Q: The target is the bacterial UPF0102 protein HMPREF1477_00373: MNTMNCEQNCNLLDAKALGNWGEDIARQYIEQQGLKIVTTNYKTKVGEIDIIAKNGLTYHFIEIKARRGVTHGLPREAVSKRKQKHIKQAAMYFIRDLRAQNRKWKELSFDVVEVYVHEDFKATVHYMPQCFM

The starting binder is this nanobody: EVQLVESGGGVVQPGRSLRLSCAASGFTFSDYNMHWVRQAPGKGLEWIGNIRTSGITTYNPSLKSLVTISRDDSTNTLYLQMNSLRAEDTAIYYCARFDYLSPGTFDLSYWGKGTLVTVSS

A: Every structure here, and every gain, loss or tie, is computed rather than measured.

Q: The first candidate is T58K/F98H, numbered sequentially along the chain. Binder Thr58 in CDR2 rests against target Asp24, and binder Phe98 in CDR3 against target Ile25 and Gln28. What happens?

A: The pair is predicted to weaken binding, so the starting design remains the template. The candidate cannot be placed reliably on the target, which leaves the cause open.

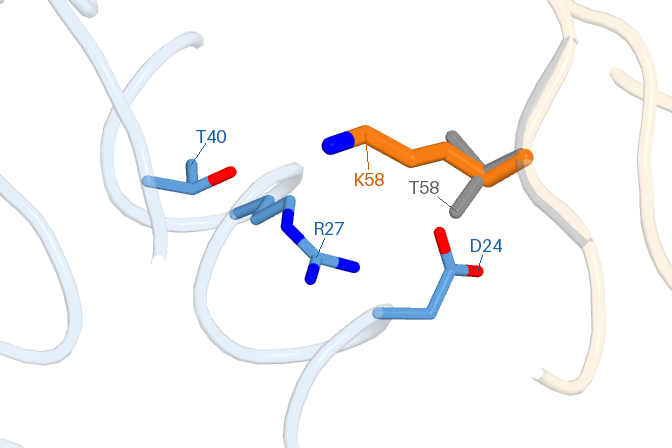
T58K is overlaid on the template's pose near target Asp24 and Arg27, with the old side chain gray, the new one orange and target residues blue. Dashes in these pictures mark polar contacts in a single prediction; a bond that most other predictions lack is treated as absent in the text.

Q: What about F98Q/D107R? Alongside binder Phe98, it replaces CDR3's Asp107, which touches target Lys122 and hydrogen-bonds to its backbone.

A: This is predicted to strengthen binding greatly, and it becomes the template. Binder Gln98 hydrogen-bonds to target Gln28, while binder Arg107 lies against target Phe121 and Lys122. Binder Leu108 also gains contact with target Trp21, and binder Trp111 with target Met4. A polar partner for the helix and broader packing may both contribute.

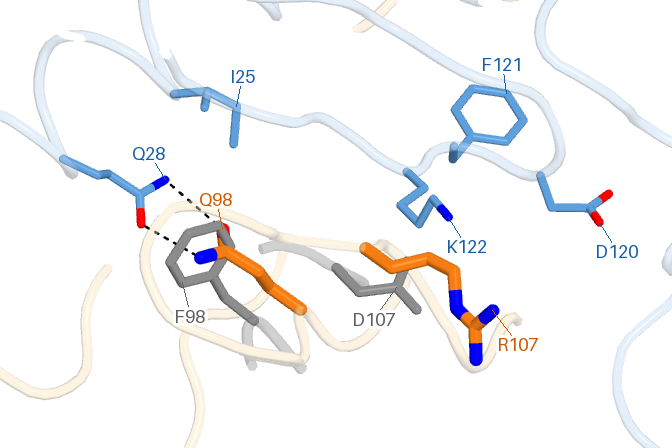
F98Q/D107R is shown with target Ile25, Gln28, Phe121 and Lys122.

Q: In H35F/Y110D, CDR1's His35 only grazes target Trp21, Asp24 and Gln28, and CDR3's Tyr110 grazes target Thr3. How does it fare?

A: It is predicted to weaken binding sharply. Binder Phe35 packs against target Trp21, but binder Asp110 holds no stable contact. Placing a nonpolar ring near polar helix residues could be costly, as could losing the tyrosine.

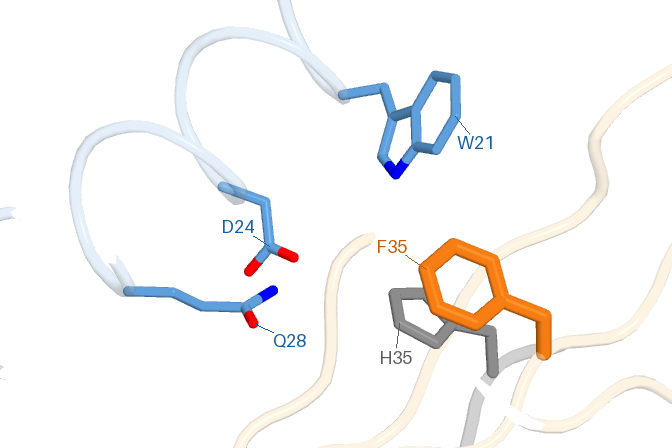
H35F is shown with target Trp21, Asp24 and Gln28.

Q: H35Q/T105Q changes the same histidine and CDR3's Thr105, which leans on target Lys122. What is the effect?

A: Predicted binding hardly moves, and the template stays. Binder Gln35 hydrogen-bonds to target Trp21, but binder Asn50 loses its bond to target Asp24, and binder Gln105 merely brushes the target strand. The gain and losses may cancel.

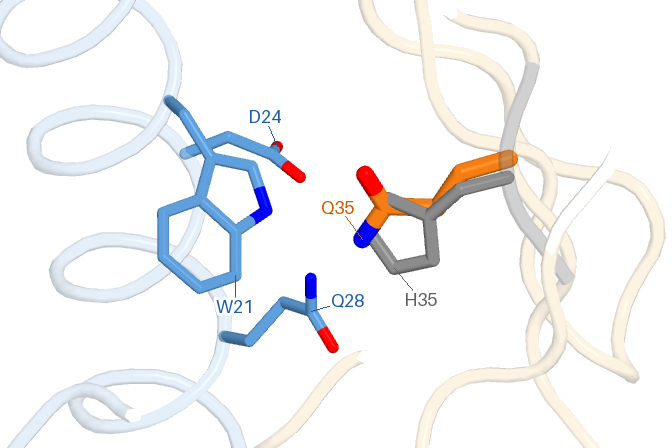
H35Q appears beside target Trp21, Asp24 and Gln28.

Q: And T58N/G104N? Binder Thr58 contacts target Asp24, while CDR3's Gly104 makes a backbone hydrogen bond with target Val125.

A: Binding is predicted to stay about the same, so neither is kept. Binder Asn104 retains the backbone pairing and adds a side-chain bond to the backbone of target Val125. Binder Asn58 only skims target Asp24 and Arg27, perhaps offsetting that addition.

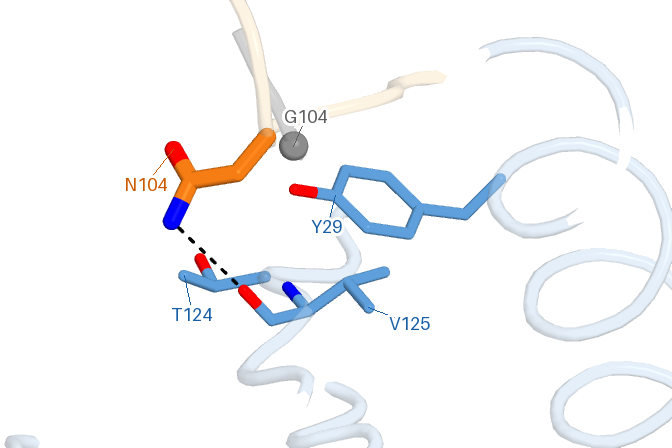
G104N is shown with target Tyr29, Thr124 and Val125.

Q: Q98S/T105Y replaces the glutamine bonded to target Gln28 and the threonine against target Lys122. What follows?

A: A large weakening of binding is predicted. Binder Tyr105 contacts target Lys122 and Thr124, but binder Ser98 scarcely reaches target Gln28. Serine is probably too short to keep the bond, though binder Leu101 and Trp111 also lose contacts.

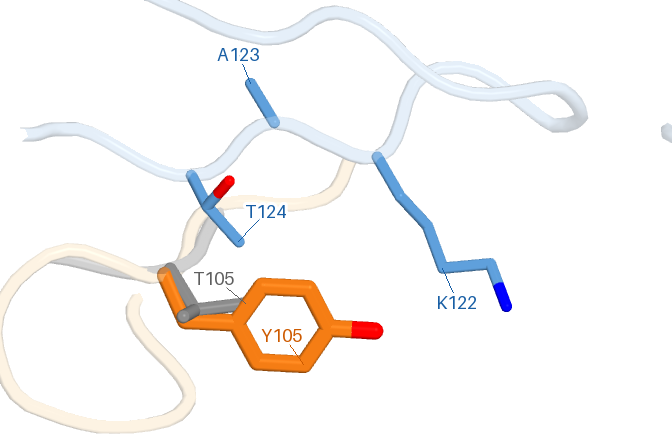
T105Y appears with target Lys122, Ala123 and Thr124.

Q: How about R107L/L108F? Binder Arg107 touches target Phe121 and Lys122. Binder Leu108 sits against target Trp21 and Phe121, pairing with the latter's backbone.

A: Together they are predicted to weaken binding. Binder Phe108 keeps the leucine's contacts, whereas binder Leu107 retains only target Lys122. Losing arginine's reach or charge may matter, or the added ring may fit less well.

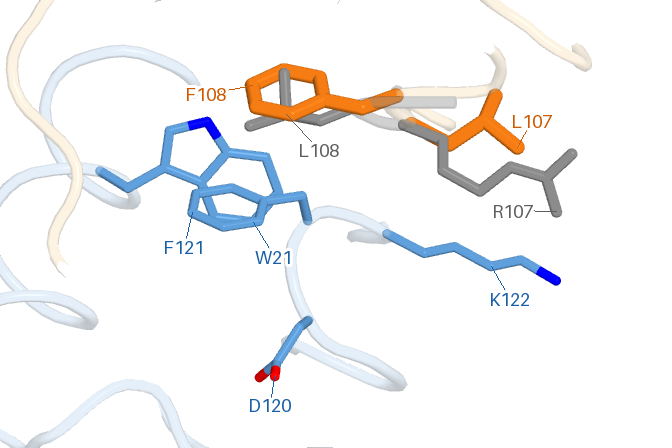
R107L/L108F is shown with target Trp21, Phe121 and Lys122.

Q: G104W/R107W replaces that arginine and the glycine paired with target Val125. What do the tryptophans do?

A: They leave predicted binding essentially level and are not carried forward. Binder Trp104 preserves the backbone pairing. Binder Trp107 touches target Lys122 and hydrogen-bonds to the backbone of target Asp120, which may compensate for removing arginine.

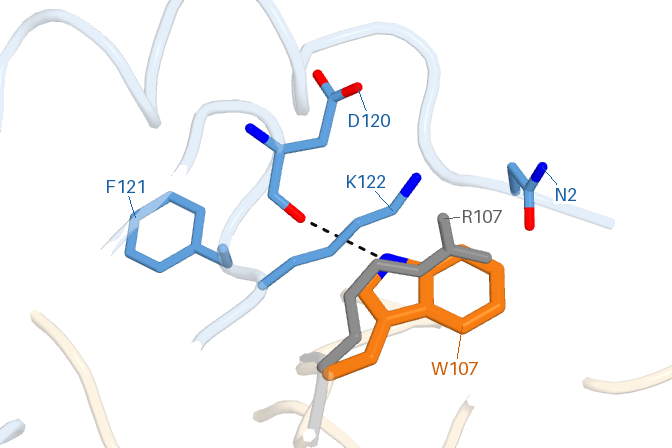
R107W appears near target Asp120, Phe121 and Lys122.

Q: F106L/R107L changes the arginine too. In CDR3, Phe106 nestles among target Ile25, Tyr29, Gln32 and Val125, and pairs with the backbone of target Ala123. What results?

A: This candidate is predicted to weaken binding. Binder Leu106 keeps the backbone bond but packs against target Trp21 and Ile25, and binder Leu107 again lacks contact with target Phe121. The recurrence of R107L makes it a suspect, without isolating it.

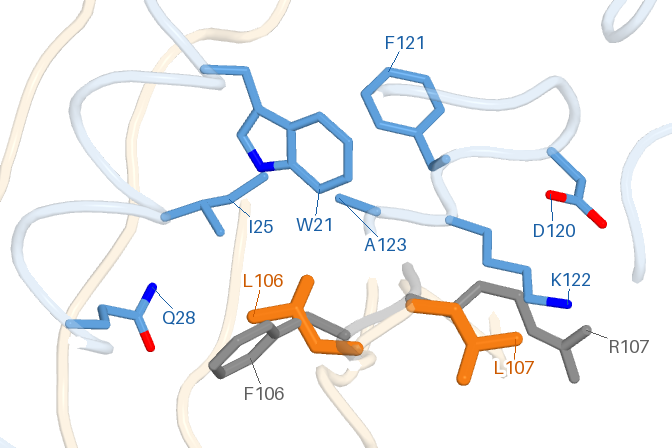
F106L/R107L is shown with target Trp21, Ile25, Phe121 and Lys122.

Q: F106W/L108Y enlarges that same phenylalanine and the leucine against target Trp21 and Phe121. How does it compare?

A: No clear change in binding is predicted, so the template stands. Both new rings preserve the old contacts, and binder Tyr108 adds a hydrogen bond to target Trp21. The site seems to accommodate this extra bulk without rewarding it.

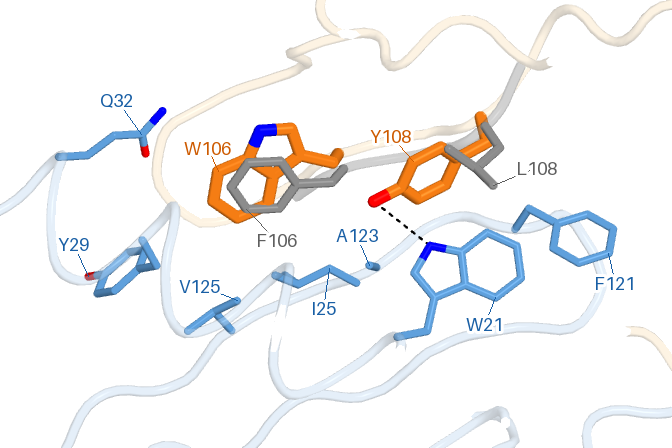
F106W/L108Y appears with target Trp21, Ile25, Tyr29 and Phe121.

Q: What of Q98S/G104Y, at the binder positions bonded to target Gln28 and Val125?

A: These substitutions are predicted to weaken binding. Binder Tyr104 maintains the backbone pairing, but binder Ser98 has no lasting contact, and binder Phe106 loses target Gln32. Both serine candidates suggest that glutamine's reach is useful.

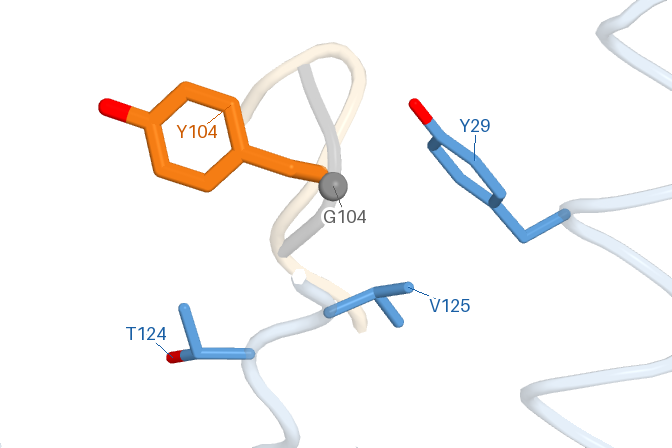
G104Y is shown with target Tyr29, Thr124 and Val125.

Q: R52N/R107Y replaces the arginine on target Phe121 and Lys122, plus CDR2's Arg52. The latter forms salt bridges with target Asp24 and Glu31, touches target Gln28 and lies near the like charge of target Arg27. What happens?

A: Binding is predicted to weaken. Binder Asn52 makes no stable contact, and binder Tyr107 keeps only target Lys122. The lost salt bridges are a plausible cause, since a short, neutral amide cannot replace them.

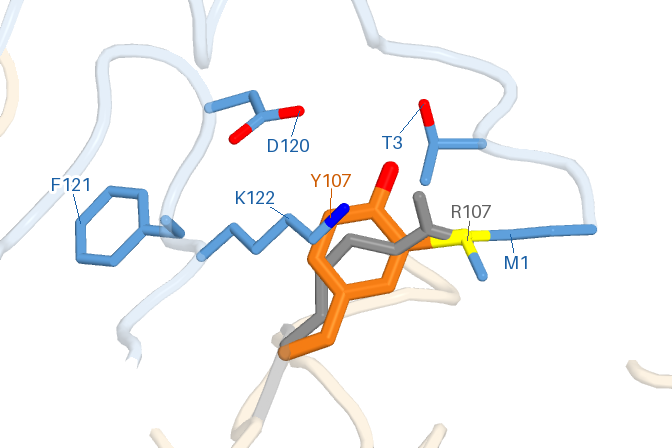
R107Y appears with target Asp120, Phe121 and Lys122.

Q: G104N/F106L combines substitutions seen earlier, at the glycine paired with target Val125 and the ring among target Ile25, Tyr29, Gln32 and Val125. How do they fare together?

A: The combination is predicted to strengthen binding and becomes the template. Binder Asn104 bonds to the backbone of target Val125 through both backbone and side chain. Binder Leu106 contacts target Trp21 and Ile25 while staying paired with target Ala123, and framework Asn60 gains packing against target Asn20. The earlier partners, T58N and R107L, may have masked a benefit, or these two may need each other.

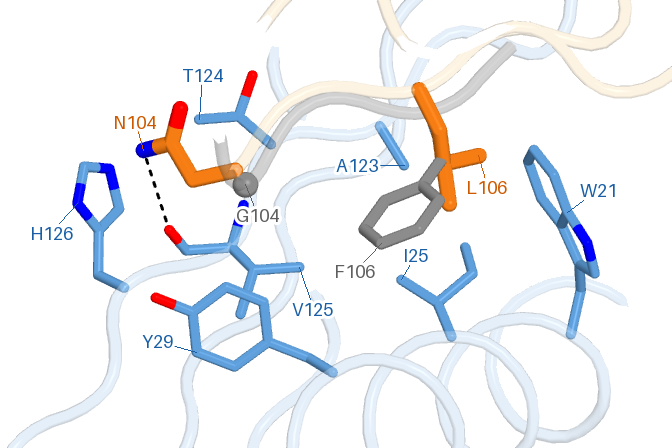
G104N/F106L is shown with target Trp21, Ile25, Ala123 and Val125.

Q: On this template, R52M/L101D replaces the arginine bridging target Asp24 and Glu31, and CDR3's Leu101, which touches target Lys122. What is the result?

A: The exchange is predicted to weaken binding. Binder Asp101 gains a salt bridge to target Lys122, but binder Met52 only brushes target Asp24 and Gln28. The new charge pair apparently cannot repay those lost on the helix.

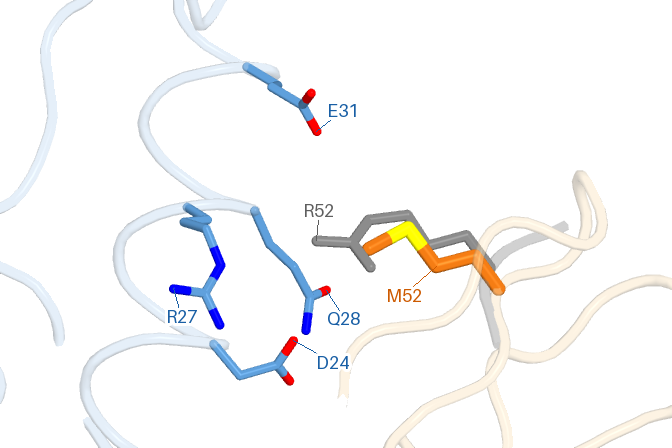
R52M appears with target Asp24, Arg27, Gln28 and Glu31.

Q: And R107L/L108W? Binder Arg107 now contacts just target Lys122, and binder Leu108 still meets target Trp21 and Phe121.

A: Weaker binding is predicted. Both positions keep their partners, while framework Leu45 gains a backbone bond to target Leu12 and framework Asn60 loses packing against target Asn20. These contacts do not readily explain the decline.

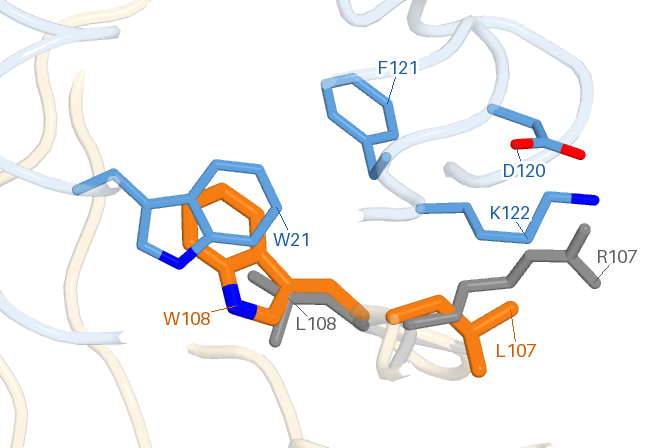
R107L/L108W is shown with target Trp21, Phe121 and Lys122.

Q: In T105L/S109F, binder Thr105 rests on target Lys122 and CDR3's Ser109 grazes target Thr3. What do these substitutions do?

A: They are predicted to weaken binding substantially. Binder Leu105 shifts to target Thr124 and binder Phe109 packs against target Thr3, while binder Asn60 and Leu101 lose packing. Larger hydrophobic groups may be a poor match for these polar partners.

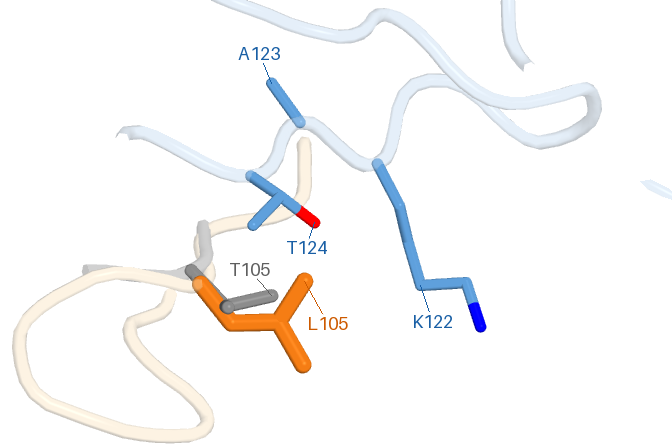
T105L appears beside target Lys122, Ala123 and Thr124.

Q: N104F/R107S replaces the asparagine bonded to target Val125 and the arginine on target Lys122. How does that compare?

A: Binding is predicted to weaken greatly. Binder Phe104 keeps the backbone pairing and reaches target Tyr29, but lacks the side-chain hydrogen bond. Binder Ser107 still touches target Lys122. Losing the amide, the positive charge or both may be responsible.

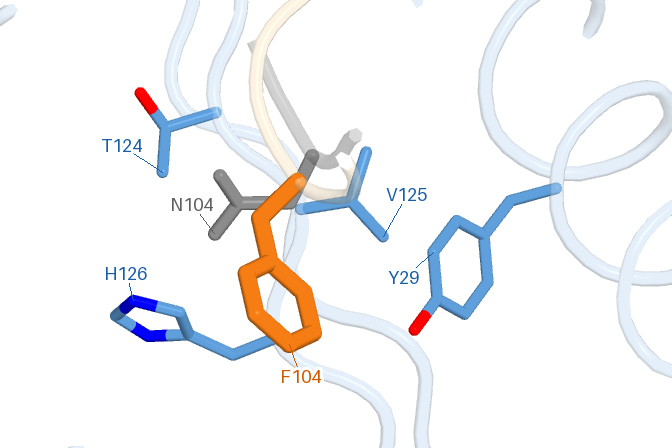
N104F is shown with target Tyr29, Thr124, Val125 and His126.

Q: T105V/L106F changes the threonine on target Lys122 and the leucine on target Trp21 and Ile25. What happens?

A: Predicted binding is about unchanged, and the template is retained. Binder Val105 contacts target Lys122 and Thr124, and binder Phe106 recovers its former partners, while binder Tyr100 loses a hydrogen bond to target Gln28. Leucine therefore seems not to be essential at 106.

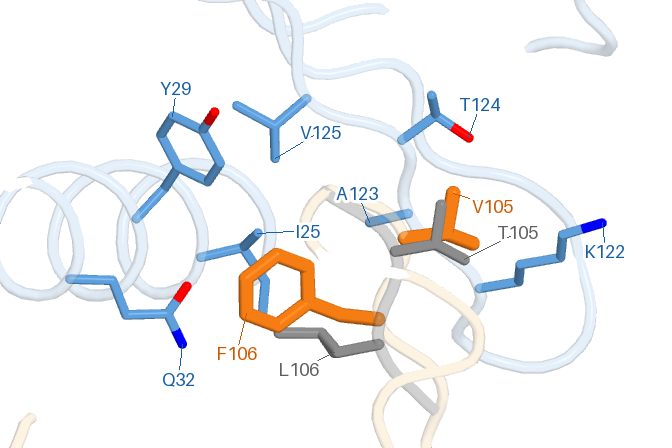
T105V/L106F appears with target Ile25, Tyr29, Lys122 and Thr124.

Q: Which design ranks best overall?

A: The one carrying F98Q/G104N/F106L/D107R: EVQLVESGGGVVQPGRSLRLSCAASGFTFSDYNMHWVRQAPGKGLEWIGNIRTSGITTYNPSLKSLVTISRDDSTNTLYLQMNSLRAEDTAIYYCARQDYLSPNTLRLSYWGKGTLVTVSS

It is predicted to bind far more strongly than the start, with moderate confidence in the modelled interface.

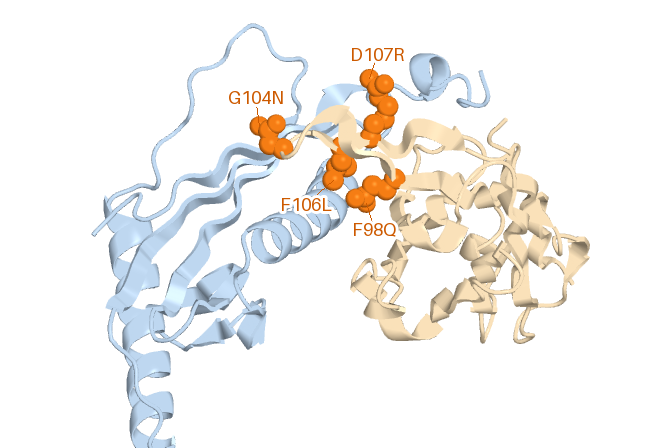
The whole complex shows the target in pale blue and the binder in pale orange, with side chains that differ from the start as orange spheres.

Q: What does this target want from a binder?

A: The predictions favor a CDR3 whose backbone at 104, 106 and 108 pairs with target Val125, Ala123 and Phe121. Hydrophobic side chains at binder 106 and 108 cover target Trp21, Ile25 and Phe121, and leucine suffices at both. Asparagine at binder 104 adds a hydrogen bond and is favored together with Leu106.

Along the target helix, they favor polar partners with enough reach: binder Gln98 for target Gln28, and binder Arg52 for target Asp24 and Glu31. Framework Trp47 packs against that helix too, though no candidate varies it. Arginine is favored at binder 107, with tryptophan tolerated in one pairing.

They disfavor candidates that shorten binder Gln98 to serine, remove the charge at 52, or put leucine, serine or tyrosine at 107, as well as H35F/Y110D and T105L/S109F. Because the substitutions come in pairs, each single-position preference remains an inference.